The target was a Pseudomonadota ArsR family transcriptional regulator.

Target sequence: MKNIENLYKSASKAETKLKSLANSNRLMLLCLLQDAPKDVSSLVTASGLSQSVVSQHLAKLKEADVVTADKEGKSIIYKITDPVTLSILSSLYLAYCYPN

Starting nanobody, numbered sequentially along the chain: QVQLQESGGGLVQAGGSLRLSCAASGSVSKIGYMGWYRQAPGKQRELVAVIWGRNEAYADSVKGRFTISRDNAKNTVYLQMDSLRPEDTAVYYCNALASLKKIKIYWGQGTQVTVSS

Every structure and outcome here was computed, and none was measured.

The first candidate made two replacements in the binder, K30S in CDR1 and A98P in CDR3. The starting nanobody could not be placed reliably on the target, so Lys30 and Ala98 had no known partners. The pair came out behind in the prediction, and the start remained the baseline. The candidate's placement was also uncertain, leaving no contacts to explain the drop.

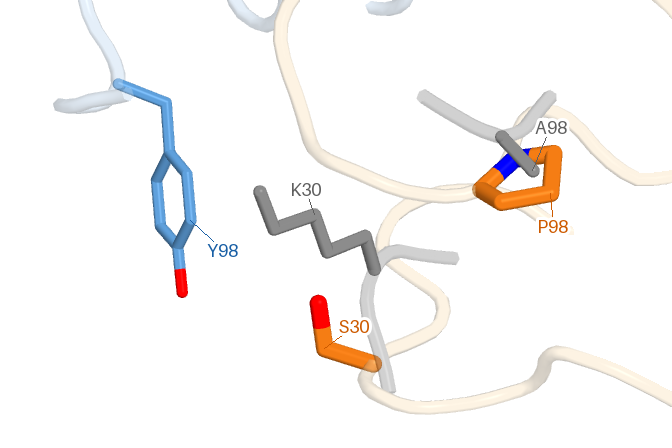
K30S and A98P near target Tyr98, with the old binder laid onto the new pose, old side chains in gray, new ones in orange and target residues in blue. Only one of the repeated predictions is pictured each time, with dashes for its possible hydrogen bonds; the text goes by what most predictions agree on, which may be fewer bonds.

Next came K30R with L97N in CDR3, again at positions without assignable contacts. The calculation favored this candidate, and it became the baseline. The nanobody now had a defined pose: its Arg30 lay against target Tyr98 and hydrogen-bonded to the backbone of Pro99, while its Asn97 hydrogen-bonded to target Ser90 and Ser91 and rested on Leu94. An amide probably suited those serines better than leucine, whose side chain cannot form hydrogen bonds, though either replacement could have driven the gain.

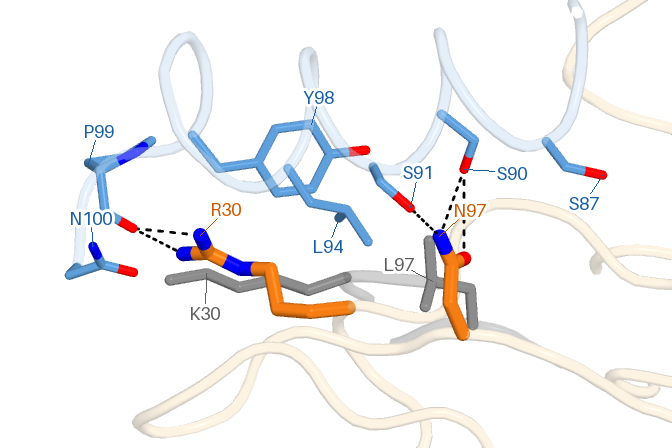
L97N and K30R with target Ser90, Ser91, Leu94, Tyr98 and Pro99.

The third candidate combined Y33W, V50Y, R54L and I103L. Binder Tyr33 had touched target Ser87 and Ser90, Val50 had sat on Pro83 and Leu86, Arg54 on Asp35, and Ile103 on Leu94 and Ala95. The set was expected to reduce affinity sharply and was dropped. No reliable pose survived. Larger rings at 33 and 50 may have crowded the target helix, but no single cause could be picked out.

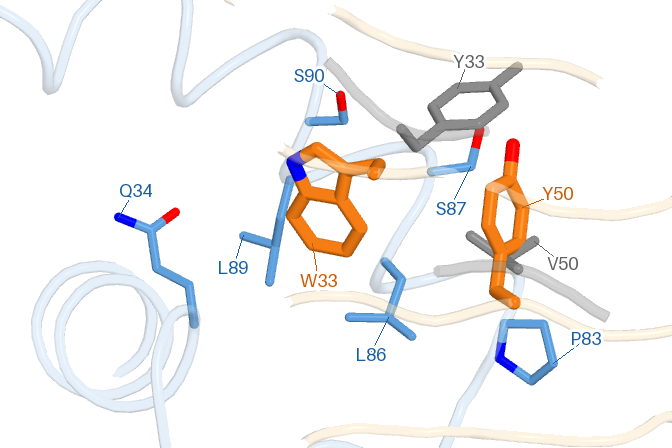
Y33W and V50Y with target Pro83, Leu86, Ser87 and Ser90.

G53D, R54L, N97I and A98Y followed. Binder Gly53 and Ala98 had only grazed target Gln34 and Leu94, respectively, while Arg54 met Asp35 and Asn97 bonded to the serine pair. This candidate was far inferior by the score, so the baseline stood. Its placement was unresolved. Isoleucine could not supply the amide's hydrogen bonds, and an aspartate near target Asp35 may have added repulsion.

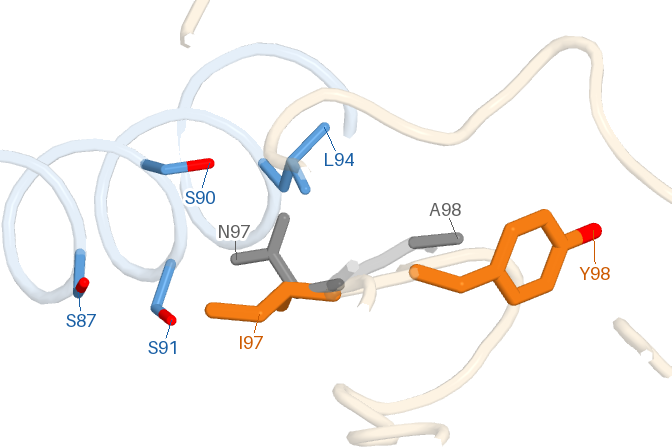
N97I and A98Y with target Ser87, Ser90, Ser91 and Leu94.

W52F was tried alone in CDR2, where the binder's tryptophan had nestled against target Gln34, Leu89, Ser90 and Tyr93. It was predicted to be harmless but no real improvement, and the baseline kept Trp52. Phenylalanine reached the same residues plus Leu86, suggesting that a smaller aromatic ring was enough for this patch.

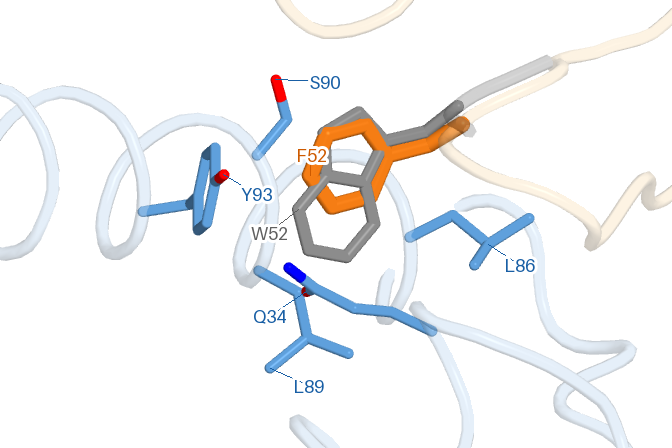
W52F among target Gln34, Leu86, Leu89, Ser90 and Tyr93.

The sixth candidate paired W52F with Y33A. Binder Tyr33 had leaned on target Ser87 and Ser90, bonding to the latter through its own backbone. The prediction came out about level, and the pair was not adopted. Phe52 behaved as before, while Ala33 lost the packing but kept the backbone bond. Binder Arg54 also reached target Ala36, and Asn97 bonded to the backbone of target Ser91. The tyrosine ring thus seemed dispensable in this setting.

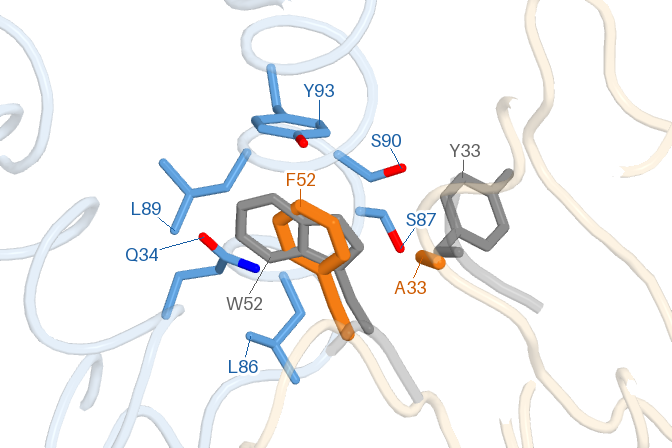
W52F and Y33A with target Gln34, Leu86, Ser87, Ser90 and Tyr93.

R30I and N97I then changed the binder arginine that met target Tyr98 and Pro99, and the asparagine that met Ser90, Ser91 and Leu94. The calculation disfavored the pair, which was discarded. The nanobody again lacked a dependable pose, plausibly because neither isoleucine could make the side-chain hydrogen bonds of the residue it replaced.

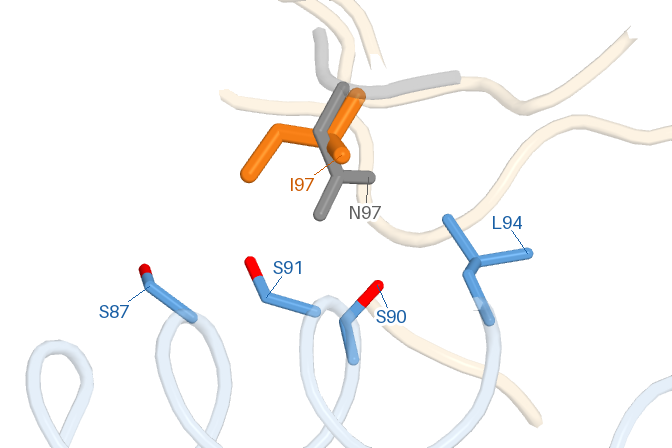
N97I beside target Ser87, Ser90, Ser91 and Leu94.

The eighth candidate joined W52F to N55T, S99K and K101P. Binder Asn55 had bonded to the backbone of target Leu33 and Gln34 and contacted Ile80 and Leu86. Ser99 had rested on target Leu94, and Lys101 had no consistent partner. This combination was expected to enhance affinity, and all four replacements entered the baseline.

Thr55 kept the bond to Gln34 and the contacts with Ile80 and Leu86. Lys99 lay along target Leu94, bonded to its backbone and reached Asn100 as well. Binder Ser29 gained a backbone bond to target Tyr98, Arg54 let go of target Asp35, and Pro101 found no steady partner. Since W52F alone had been neutral, lysine's longer reach was a plausible contributor, though it was never tested separately.

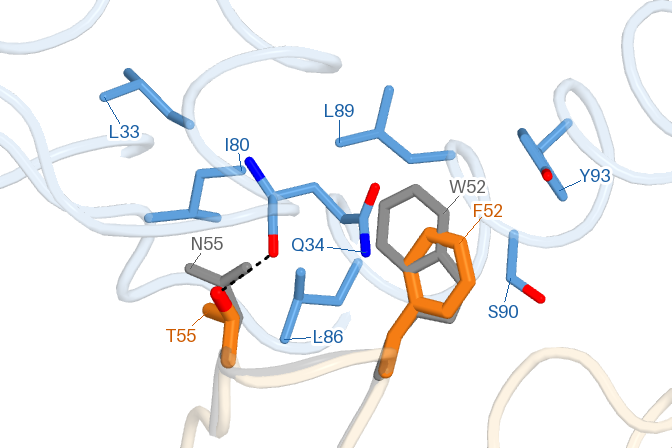
W52F and N55T with target Leu33, Gln34, Ile80, Leu86 and Tyr93.

G32L, E56Y, A57G and Y58F came next. Binder Ala57 had fitted against target Thr81, Asp82, Pro83 and Leu86. The others had made only glancing contact with the target: Gly32 with Ser90 and Leu94, Glu56 with Ile80 and Leu86, and Tyr58 with Thr81 and Pro83. Predicted to be harmful, the set was left behind. Leu32 packed against target Ser90, Tyr93 and Leu94, but Gly57 hardly reached its neighbors. Binder Tyr33 traded its backbone bond to Ser90 for a bond to Ser87, and Asn97 lost target Ser91. The missing methyl at 57 or the added bulk at 32 may have disturbed the fit.

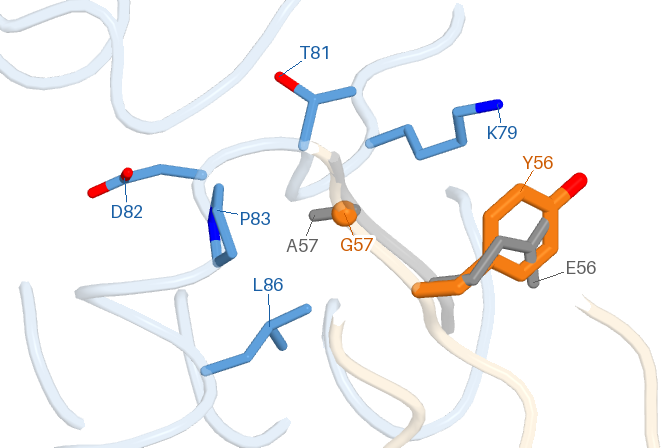
A57G and E56Y with target Thr81, Asp82, Pro83 and Leu86.

I103V trimmed a CDR3 side chain that had rested on target Leu94 and Ala95. It came out ahead in the prediction and was carried forward. Valine kept both contacts, and binder Lys99 gained a bond to the backbone of target Ala95. The smaller side chain perhaps let the loop settle more snugly against the helix.

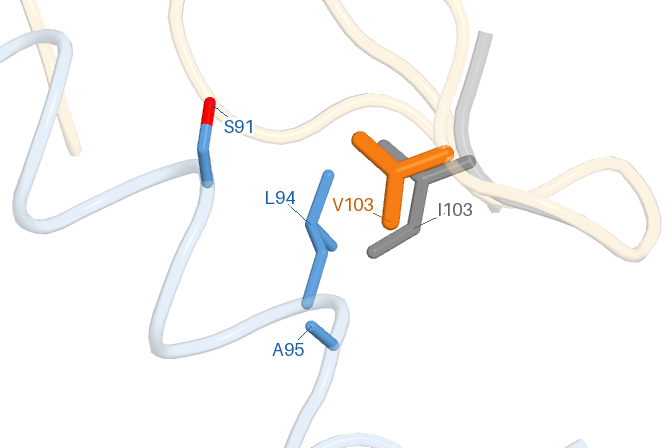
I103V beside target Ser91, Leu94 and Ala95.

The eleventh candidate carried Y33H, V50L, T55W and N97L. On the target, Ser87 and Ser90 had met binder Tyr33, Pro83 and Leu86 had met Val50, Gln34 and Leu86 had met Thr55, and the serine pair had bonded to Asn97. It was strongly disfavored by the calculation and set aside. No trustworthy pose remained. This fitted the earlier results for hydrophobic residues at 97, although a bulky tryptophan at 55 could also have interfered.

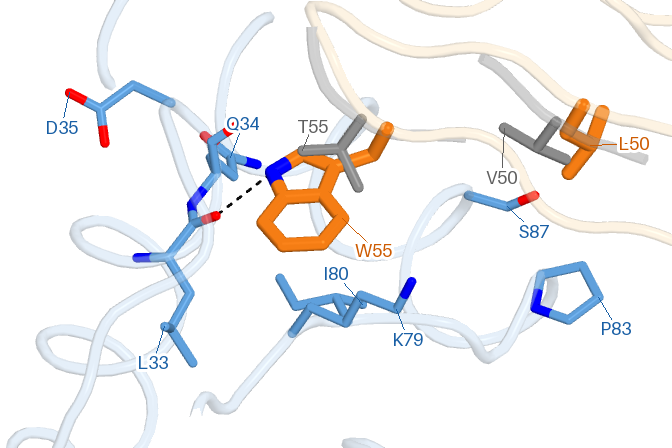
T55W and V50L with target Leu33, Gln34, Ile80, Pro83 and Ser87.

G53S and Y58Q altered binder residues at the rim, with Gly53 brushing target Gln34, and Tyr58 brushing Thr81 and Pro83. The score was essentially unchanged, and the baseline stayed. Both new residues made the same light contacts. Binder Lys63 gained a bond to the backbone of target Thr81, perhaps offsetting Phe52's loss of a backbone bond to target Gln34 and of packing with Leu86.

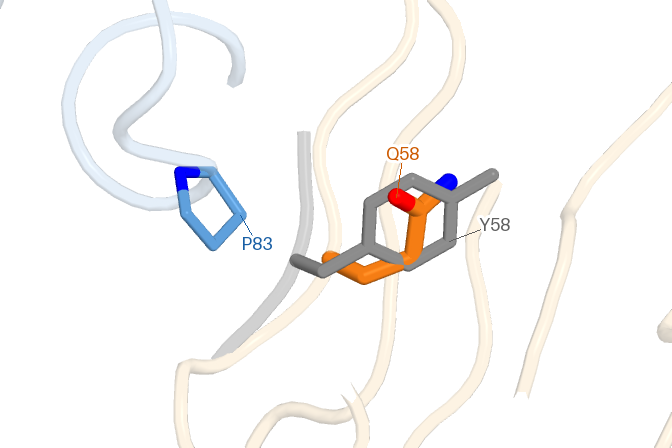
Y58Q near target Pro83.

Another CDR2 pair was G53R and E56D, where the old residues had skimmed target Gln34 and the Ile80 and Leu86 patch, respectively. This candidate was superior by the score and became the baseline. Arg53 lightly touched target Gln34 and Tyr93, and Asp56 kept the glutamate's faint contacts. These small differences did not explain the gain.

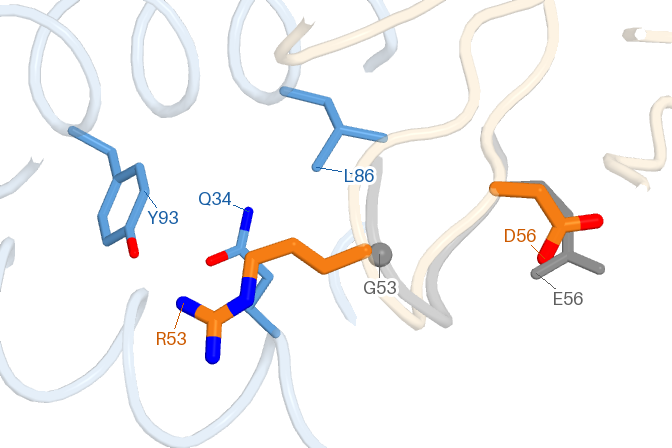
G53R and E56D with target Gln34, Leu86 and Tyr93.

K104E reversed the charge of a CDR3 residue with no lasting target contact. The prediction was indifferent, so Lys104 stayed. Glu104 found no partner either, which probably explained the tolerance, although binder Arg30 picked up a contact with target Asn100.

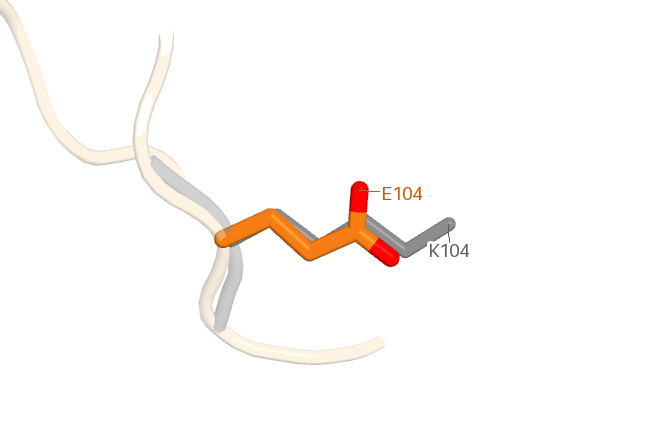
K104E, with no target residue close enough to draw.

S29D was then combined with L100G. Binder Ser29 had bonded through its backbone to target Tyr98, while Leu100 had no regular partner. Little change in affinity was expected, and neither was kept. Asp29 preserved the bond, presumably because it did not depend on the side chain, and Gly100 remained unengaged. Binder Phe52 and Ala57 added contacts with target Leu89 and Leu86, respectively, to no evident benefit.

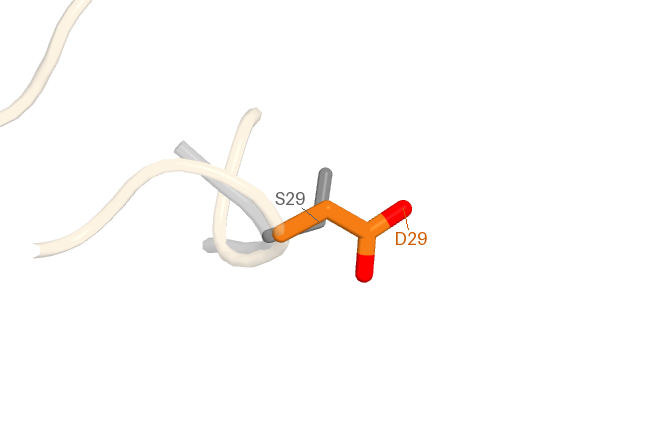
S29D, with no target residue within drawing range.

The sixteenth candidate brought together S29N, R30K, D56N and Y58R. Binder Ser29 and Arg30 had engaged target Tyr98, with Arg30 also bonding to Pro99. Asp56 had grazed target Ile80 and Leu86, and Tyr58 had grazed Thr81 and Pro83. It fell behind in the prediction and was not retained. Lys30 still lay on Tyr98 but lost the bond to the Pro99 backbone, while the other positions kept their contacts. That pointed tentatively to a role for arginine's guanidinium group.

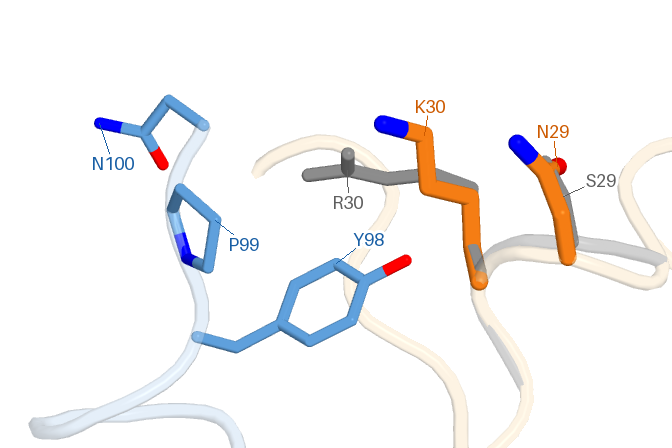
R30K and S29N with target Tyr98, Pro99 and Asn100.

The best design overall was the thirteenth candidate, carrying K30R, W52F, G53R, N55T, E56D, L97N, S99K, K101P and I103V. It came out far ahead of the start in the prediction, with moderate confidence in its modelled interface.

Final sequence: QVQLQESGGGLVQAGGSLRLSCAASGSVSRIGYMGWYRQAPGKQRELVAVIFRRTDAYADSVKGRFTISRDNAKNTVYLQMDSLRPEDTAVYYCNANAKLPKVKIYWGQGTQVTVSS

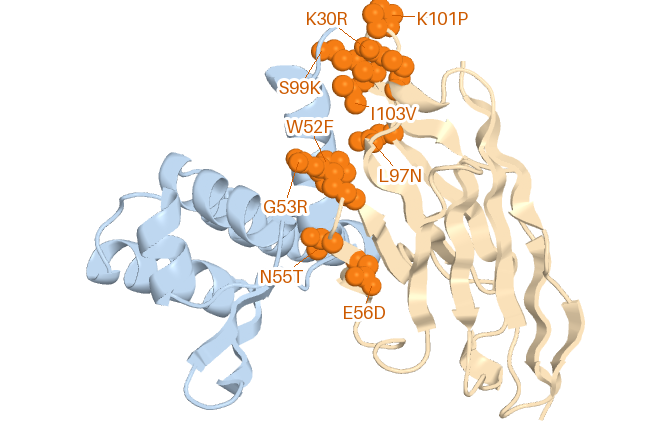
The whole final complex, with the target in pale blue, the binder in pale orange and side chains that differ from the start as orange spheres.

On this target, the predictions favored a binder that covered the helix from Pro83 to Ala95 and hydrogen-bonded to the tail beyond it. The preferred polar residues on the binder were Asn97 facing target Ser90 and Ser91, Arg30 at Tyr98 and Pro99, Lys99 reaching the backbone around Leu94 and Ala95, and Thr55 at the Gln34 backbone. For packing, they favored an aromatic ring at binder position 52 against target Tyr93, and modest nonpolar side chains elsewhere: framework Leu47, Val50 and Ala57 around target Pro83, and Val103 on target Leu94 and Ala95. Binder positions 29 and 33 bonded through their backbones and tolerated some side-chain changes, as did the peripheral 58, 100 and 104.

The clearest thing to avoid was a hydrophobic residue at 97, since every design with leucine or isoleucine there lacked a reliable pose. The predictions also disfavored combinations that enlarged 50, put tryptophan at 55, reduced 57 to glycine or removed Arg30, though none of these replacements was tested alone.